The target is bacterial maltose O-acetyltransferase.

Target sequence: MNNRYQINYFSFSNKVYRVLWALFYFIFFKYTPPQLFTYRSLVLKLWGSKIGANVRVYPSAKIWSPKNLSIGNGASIGPRALIYNQGHITIGELSIISQDVTICASTHDYTKKSHPLITKDVTIGSKVWLCAESFVGPGVSIDDGVVLGARAVAKKNLTQWMVYDGNPCIEIKERNIENE

Starting minibinder sequence: FHMDEEELLRAMREVLDAVPGEVAEGARGTGLSPEEIAEQAERYKPFLRPQHSRMLAIVRAANQ

In silico complex, binder last:
Amino acid sequence: MNNRYQINYFSFSNKVYRVLWALFYFIFFKYTPPQLFTYRSLVLKLWGSKIGANVRVYPSAKIWSPKNLSIGNGASIGPRALIYNQGHITIGELSIISQDVTICASTHDYTKKSHPLITKDVTIGSKVWLCAESFVGPGVSIDDGVVLGARAVAKKNLTQWMVYDGNPCIEIKERNIENE
Amino acid sequence: FHMDEEELLRAMREVLDAVPGEVAEGARGTGLSPEEIAEQAERYKPFLRPQHSRMLAIVRAANQ
Repeated sequence: MNNRYQINYFSFSNKVYRVLWALFYFIFFKYTPPQLFTYRSLVLKLWGSKIGANVRVYPSAKIWSPKNLSIGNGASIGPRALIYNQGHITIGELSIISQDVTICASTHDYTKKSHPLITKDVTIGSKVWLCAESFVGPGVSIDDGVVLGARAVAKKNLTQWMVYDGNPCIEIKERNIENE
Repeated sequence: FHMDEEELLRAMREVLDAVPGEVAEGARGTGLSPEEIAEQAERYKPFLRPQHSRMLAIVRAANQ
């Protein structure tokens, strides 16, 4: 798995991008009626996100960098979720990112005096449910159908169709979806 | 920006077209009639039109 270092070079255009996105976010995204999900998807697409159909991003969700975000059809990002995506974050179809969840795609190398930024992409599969206040760390892959329990912490890859809980999270049981 | 003007205008129309359905989904379980939902959907136009106009102006200025 390749780690990407951010050495000295946020391009001028990338620095301008982040400043302008921060302003645009406050003016056009954060203070909007919660029901207007298609409008907020337009805002994110305008700034470079790959957003599928019927995506629901709540206005209080914080997106660090729209161009590093891909969201599949029908997925949702709940209130106050933090998408801290200096590296790329992919969220698969029909996945639910609950309120106050943090997904972090970067860290700093503490073995070097300059503490340089390391970006590590995060991949969230389809039909995943990240429950309220959970955390997903840099470079983690969460396979399809995983449930990560409330306040649970994922710092390793999680196996499809399993329920995880705790900090550090452990595999609790298989996820069983009943037909209705 | 990651959309040209034609794409933005099309997306803005899609936003307006989606409002009634989004209001209806948000009203699930509240007992609102279809007429009340349509009225609520109309209330978002005074919000969206200035937002769309400002976004379009910014995109046009950035393309010069």

However believable they seem, all structures and binding effects described here are computed, not measured.

## Round 1

What does Glu22His, in the binder's first helix, do to binding?

Predicted affinity falls sharply. Glu22 rests against target Leu36 and Phe37 and hydrogen-bonds to the backbone of Phe37 and Thr38, as well as to the Thr38 side chain. The variant cannot be placed reliably, probably because histidine cannot reproduce the carboxylate's hydrogen bonds.

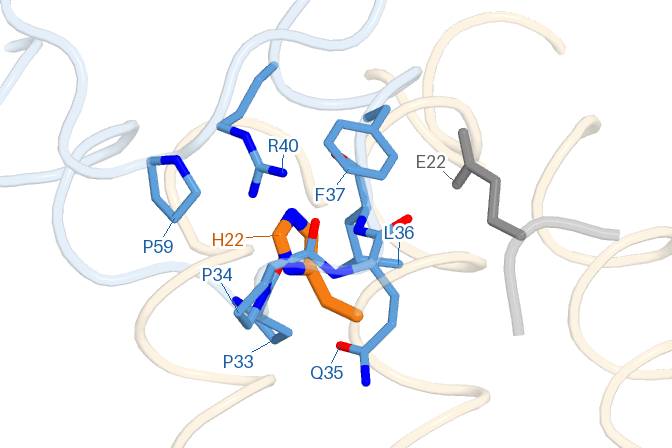
Glu22His overlaid on the baseline pose near target Leu36 and Phe37, with the old side chain gray, the new one orange and target residues blue. Throughout, dashed lines are the polar contacts of just the one model drawn; some don't hold up in repeat predictions, and the text doesn't count them.

## Round 2

How does Phe47Ile, in the second helix, fare?

It is predicted to bind worse. Phe47 covers target Thr32, Pro33 and Leu36, and with isoleucine the binding mode becomes uncertain. A flat ring may fit this loop better than a branched chain.

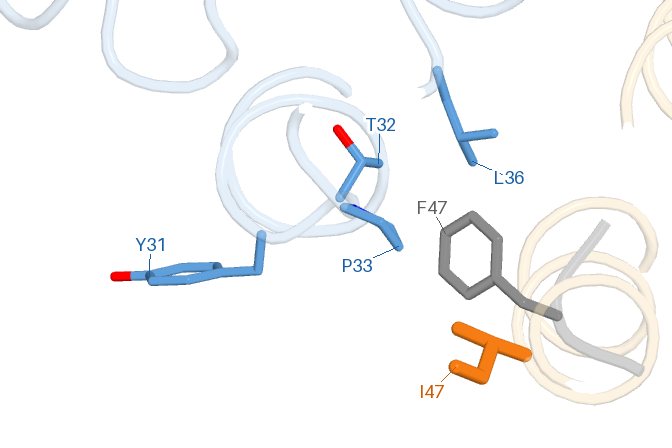
Phe47Ile beside target Tyr31, Thr32, Pro33 and Leu36.

## Round 3

What follows from His2Ser in the binder's N-terminal loop?

Predicted affinity is essentially unchanged, and the baseline keeps histidine. Serine gives up packing against target Trp47 and Gly48, but retains the backbone-to-backbone hydrogen bond with Leu46 and adds one to the Gly48 backbone. The trade appears to be even.

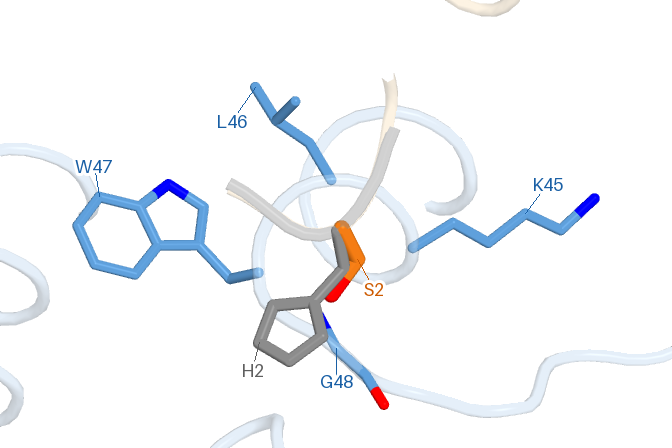
His2Ser beside target Leu46, Trp47 and Gly48.

## Round 4

What happens when Met3Lys, in that loop, accompanies Phe47Glu?

The pair is predicted to destabilize the complex severely, leaving no dependable pose. Met3 lies against target Leu42, Lys45 and Leu46, and Phe47 against the loop around Pro33. Charges probably suit these largely nonpolar patches poorly, though the two effects cannot be separated.

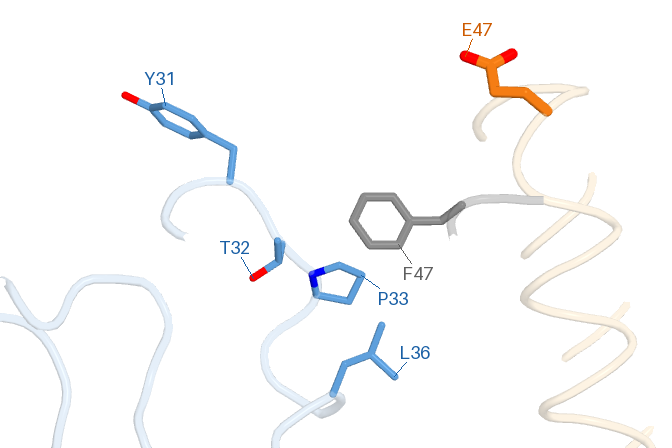
Phe47Glu superimposed on the baseline pose near target Thr32, Pro33 and Leu36.

## Round 5

How does the design respond to Glu25Gly in the first helix?

It is predicted to bind far worse, with no clear placement. Glu25 only grazes target Arg56, so contacts do not explain the loss. Flexible glycine may weaken the helix near binder Glu22.

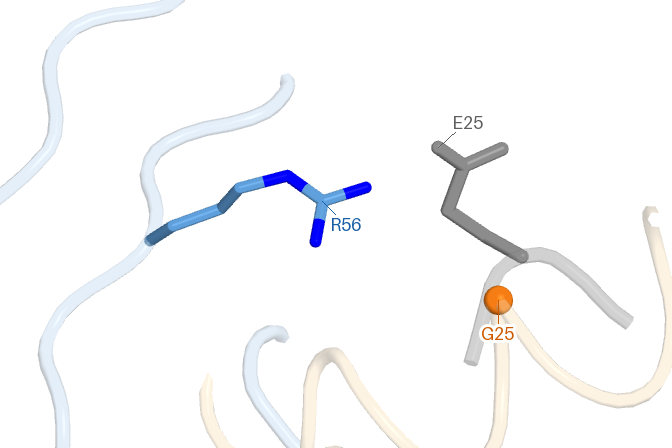
Glu25Gly overlaid on the baseline pose near target Arg56.

## Round 6

What is the effect of Glu22Gln together with Gln51Ile in the second helix?

Predicted affinity falls steeply, and the pose is uncertain. Glutamine removes the charge that Glu22 presents to the target backbone. Isoleucine cannot make Gln51's hydrogen bonds to target Tyr39 and the Ile27 backbone. Either mutation, or both, could be responsible.

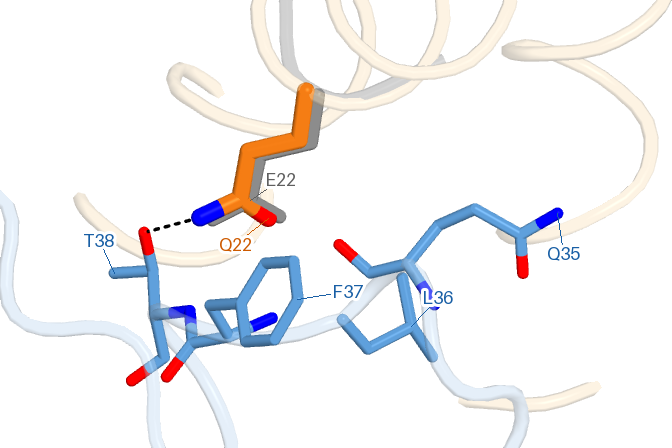
Glu22Gln beside target Gln35, Leu36, Phe37 and Thr38.

## Round 7

Where does Glu22Thr, combined with Met55Val in the second helix, leave the design?

It is predicted to bind much worse and has no trustworthy pose. Threonine may be too short to reach the target's Phe37 and Thr38 backbone, and valine too short to replace Met55 among target Phe24, Phe28, Tyr39 and Leu42. Their individual shares are unknown.

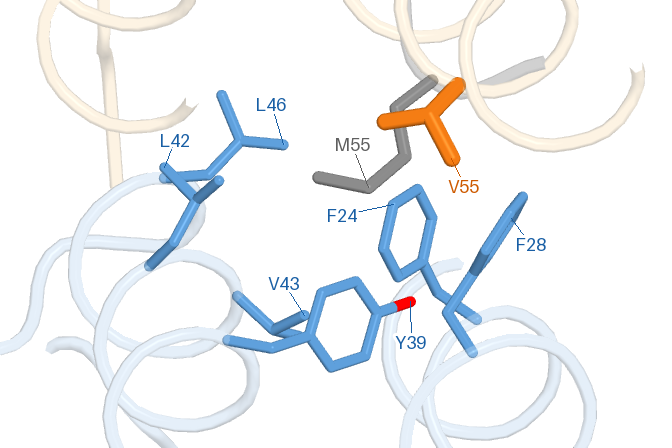
Met55Val superimposed on the baseline pose among target Phe24, Phe28, Tyr39 and Leu42.

## Round 8

How does Tyr44Asn, in the second helix, compare with the baseline?

This mutation is predicted to destabilize the complex. Tyr44 leans on target Pro33 and Leu36 and hydrogen-bonds to Gln35. The variant's contacts are unresolved, but asparagine likely lacks the ring's reach and packing surface.

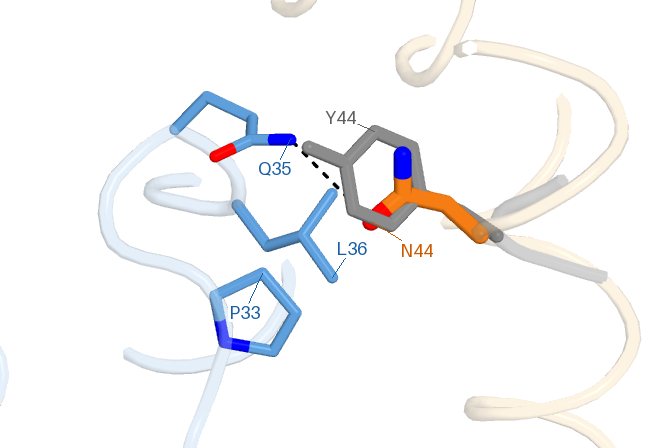
Tyr44Asn beside target Pro33, Gln35 and Leu36.

## Round 9

What does Gln51His do?

Predicted affinity falls a long way. Gln51 fits against target Phe28 and Tyr39 while hydrogen-bonding to Tyr39 and the Ile27 backbone. No reliable arrangement emerges with histidine, whose rigid ring may hold its polar atoms in unsuitable positions.

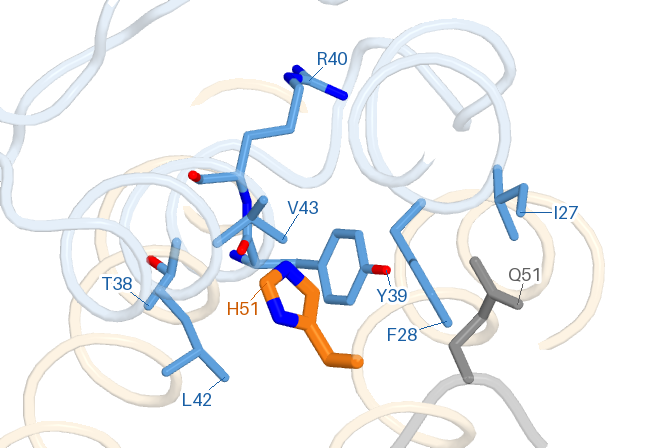
Gln51His overlaid on the baseline pose near target Ile27, Phe28 and Tyr39.

## Round 10

What comes of Met55Tyr?

The variant is predicted to bind far worse and cannot be positioned with confidence. Flexible methionine can adapt to the hydrophobic cluster of target Phe24, Phe28, Tyr39 and Leu42. Tyrosine may crowd that space or bury its hydroxyl without a partner.

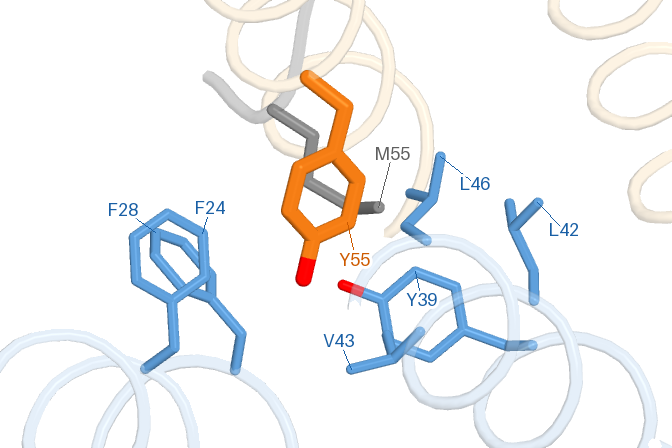
Met55Tyr among target Phe24, Phe28, Tyr39 and Leu42.

## Round 11

How does Ala11Leu, in the first helix, affect the complex?

It is predicted to stabilize it, and the variant becomes the baseline. Both residues touch target Leu42, but leucine plausibly buries more nonpolar surface. The gain comes despite losses nearby: binder Phe1 leaves target Phe24, and binder His2 loses its backbone hydrogen bond to Leu46 and its contact with Trp47.

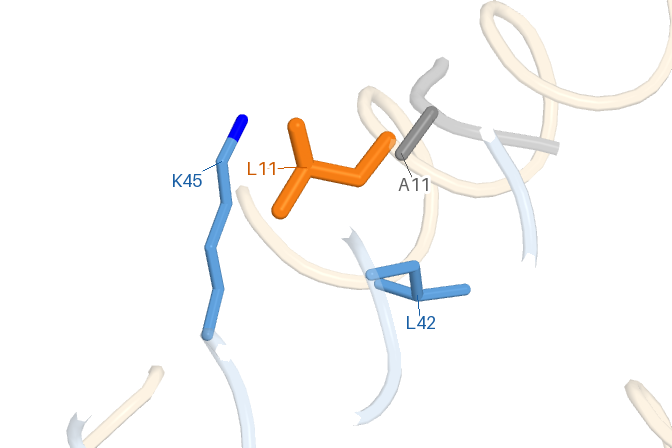
Ala11Leu beside target Leu42 and Lys45.

## Round 12

With Leu11 in place, what does Phe1Ser do at the binder's N-terminus?

Predicted affinity falls sharply, and the binding mode is unclear. Phe1 lies against target Leu46 and Trp47, hydrophobic packing that a small polar serine presumably cannot supply and that this particular baseline seems to need.

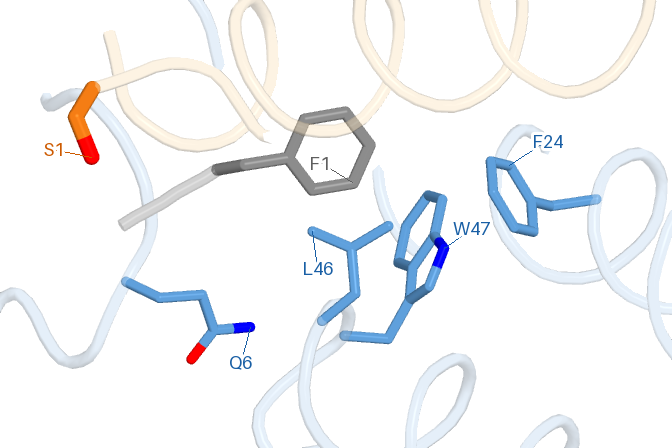
Phe1Ser superimposed on the baseline pose near target Phe24, Leu46 and Trp47.

## Round 13

What happens when Phe1Ser is paired with Val15Ala in the first helix?

The design is predicted to bind far better, and both mutations enter the baseline. Ser1 makes no lasting target contact, while Ala15 keeps valine's contacts with target Thr38 and Tyr39 but loses Leu42. Binder Leu11 now also packs against target Lys45, and binder Tyr44 against Gln35.

Because Phe1Ser alone fares poorly, the reversal traces to Val15Ala, at least alongside Ser1. The smaller side chain may let the helix settle closer, making the Phe1 contacts dispensable.

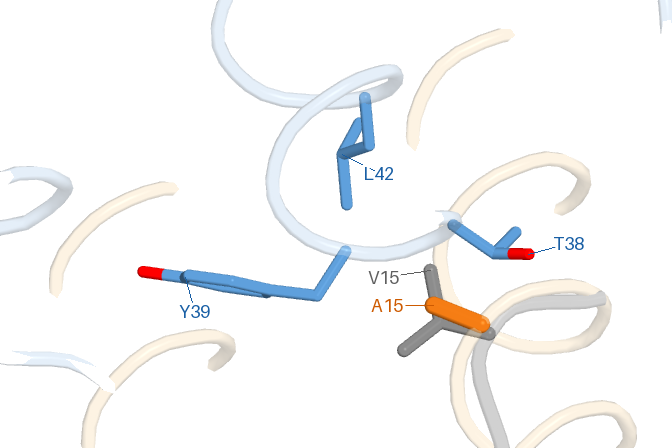
Val15Ala beside target Thr38, Tyr39 and Leu42.

## Round 14

How do Glu14Gln and Glu22Lys, both in the first helix, fare together?

They are predicted to destabilize the complex greatly, and no convincing pose remains. Glu14 merely brushes target Thr38, whereas Glu22 hydrogen-bonds to its side chain and backbone. Charge reversal at position 22 is therefore the likelier cause, although the pair does not isolate it.

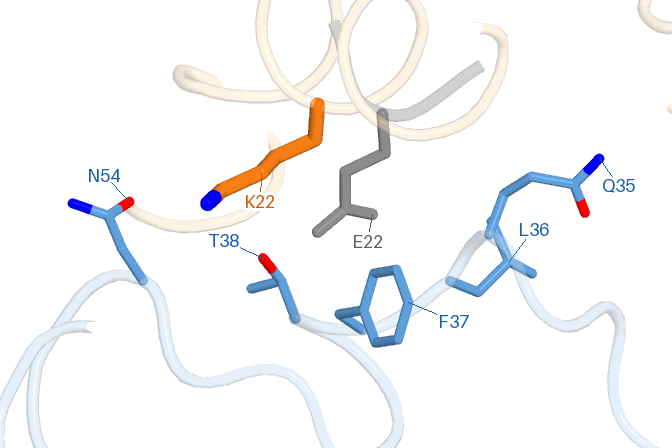
Glu22Lys overlaid on the baseline pose near target Leu36, Phe37 and Thr38.

## Round 15

What results from Pro50Val in the second helix?

Predicted affinity rises, and the mutation is kept. Neither residue touches the target consistently, but binder Gln51 regains a hydrogen bond to target Tyr39 that the baseline lacks. The effect is probably indirect: removing proline may make the helix more regular and position its neighbor better.

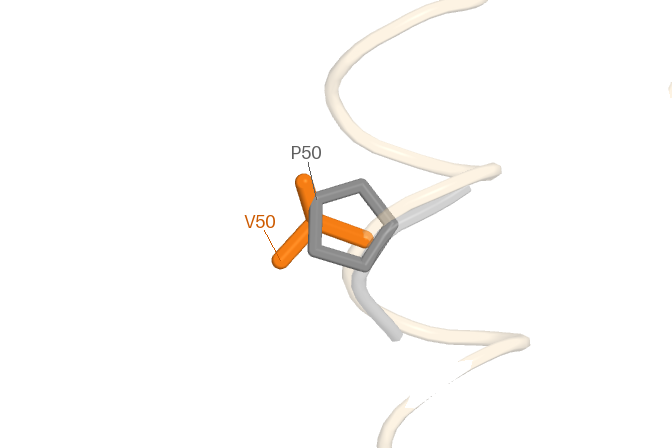
Pro50Val, with no target residue near enough to be drawn.

## What the target wants

The best design carries Phe1Ser, Ala11Leu, Val15Ala and Pro50Val, and is predicted to bind far better than the start.

Final sequence: SHMDEEELLRLMREALDAVPGEVAEGARGTGLSPEEIAEQAERYKPFLRVQHSRMLAIVRAANQ

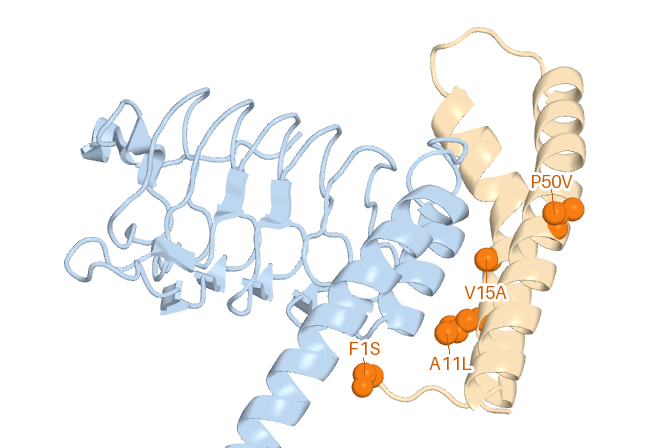
The final complex, with the target pale blue, the binder pale orange and side chains that differ from the start as orange spheres.

The predictions favor a largely hydrophobic binder face with precisely placed polar groups. Glutamate suits position 22, where it hydrogen-bonds to the target's Phe37 and Thr38 backbone, and glutamine suits position 51, facing target Tyr39. Aromatic rings at binder positions 44 and 47 cover the target loop around Pro33 and Leu36, while flexible Met55 fits among target Phe24, Phe28, Tyr39 and Leu42.

Preferred size varies along the first helix: leucine at position 11, against target Leu42 and Lys45, but alanine at 15, against Thr38 and Tyr39. With that alanine present, position 1 needs no aromatic ring.

The predictions argue against replacing Glu22 or Gln51, removing the rings at 44 and 47, or putting tyrosine at 55. They also disfavor glycine at 25 and proline at 50, suggesting that well-formed helices matter even where a residue scarcely meets the target.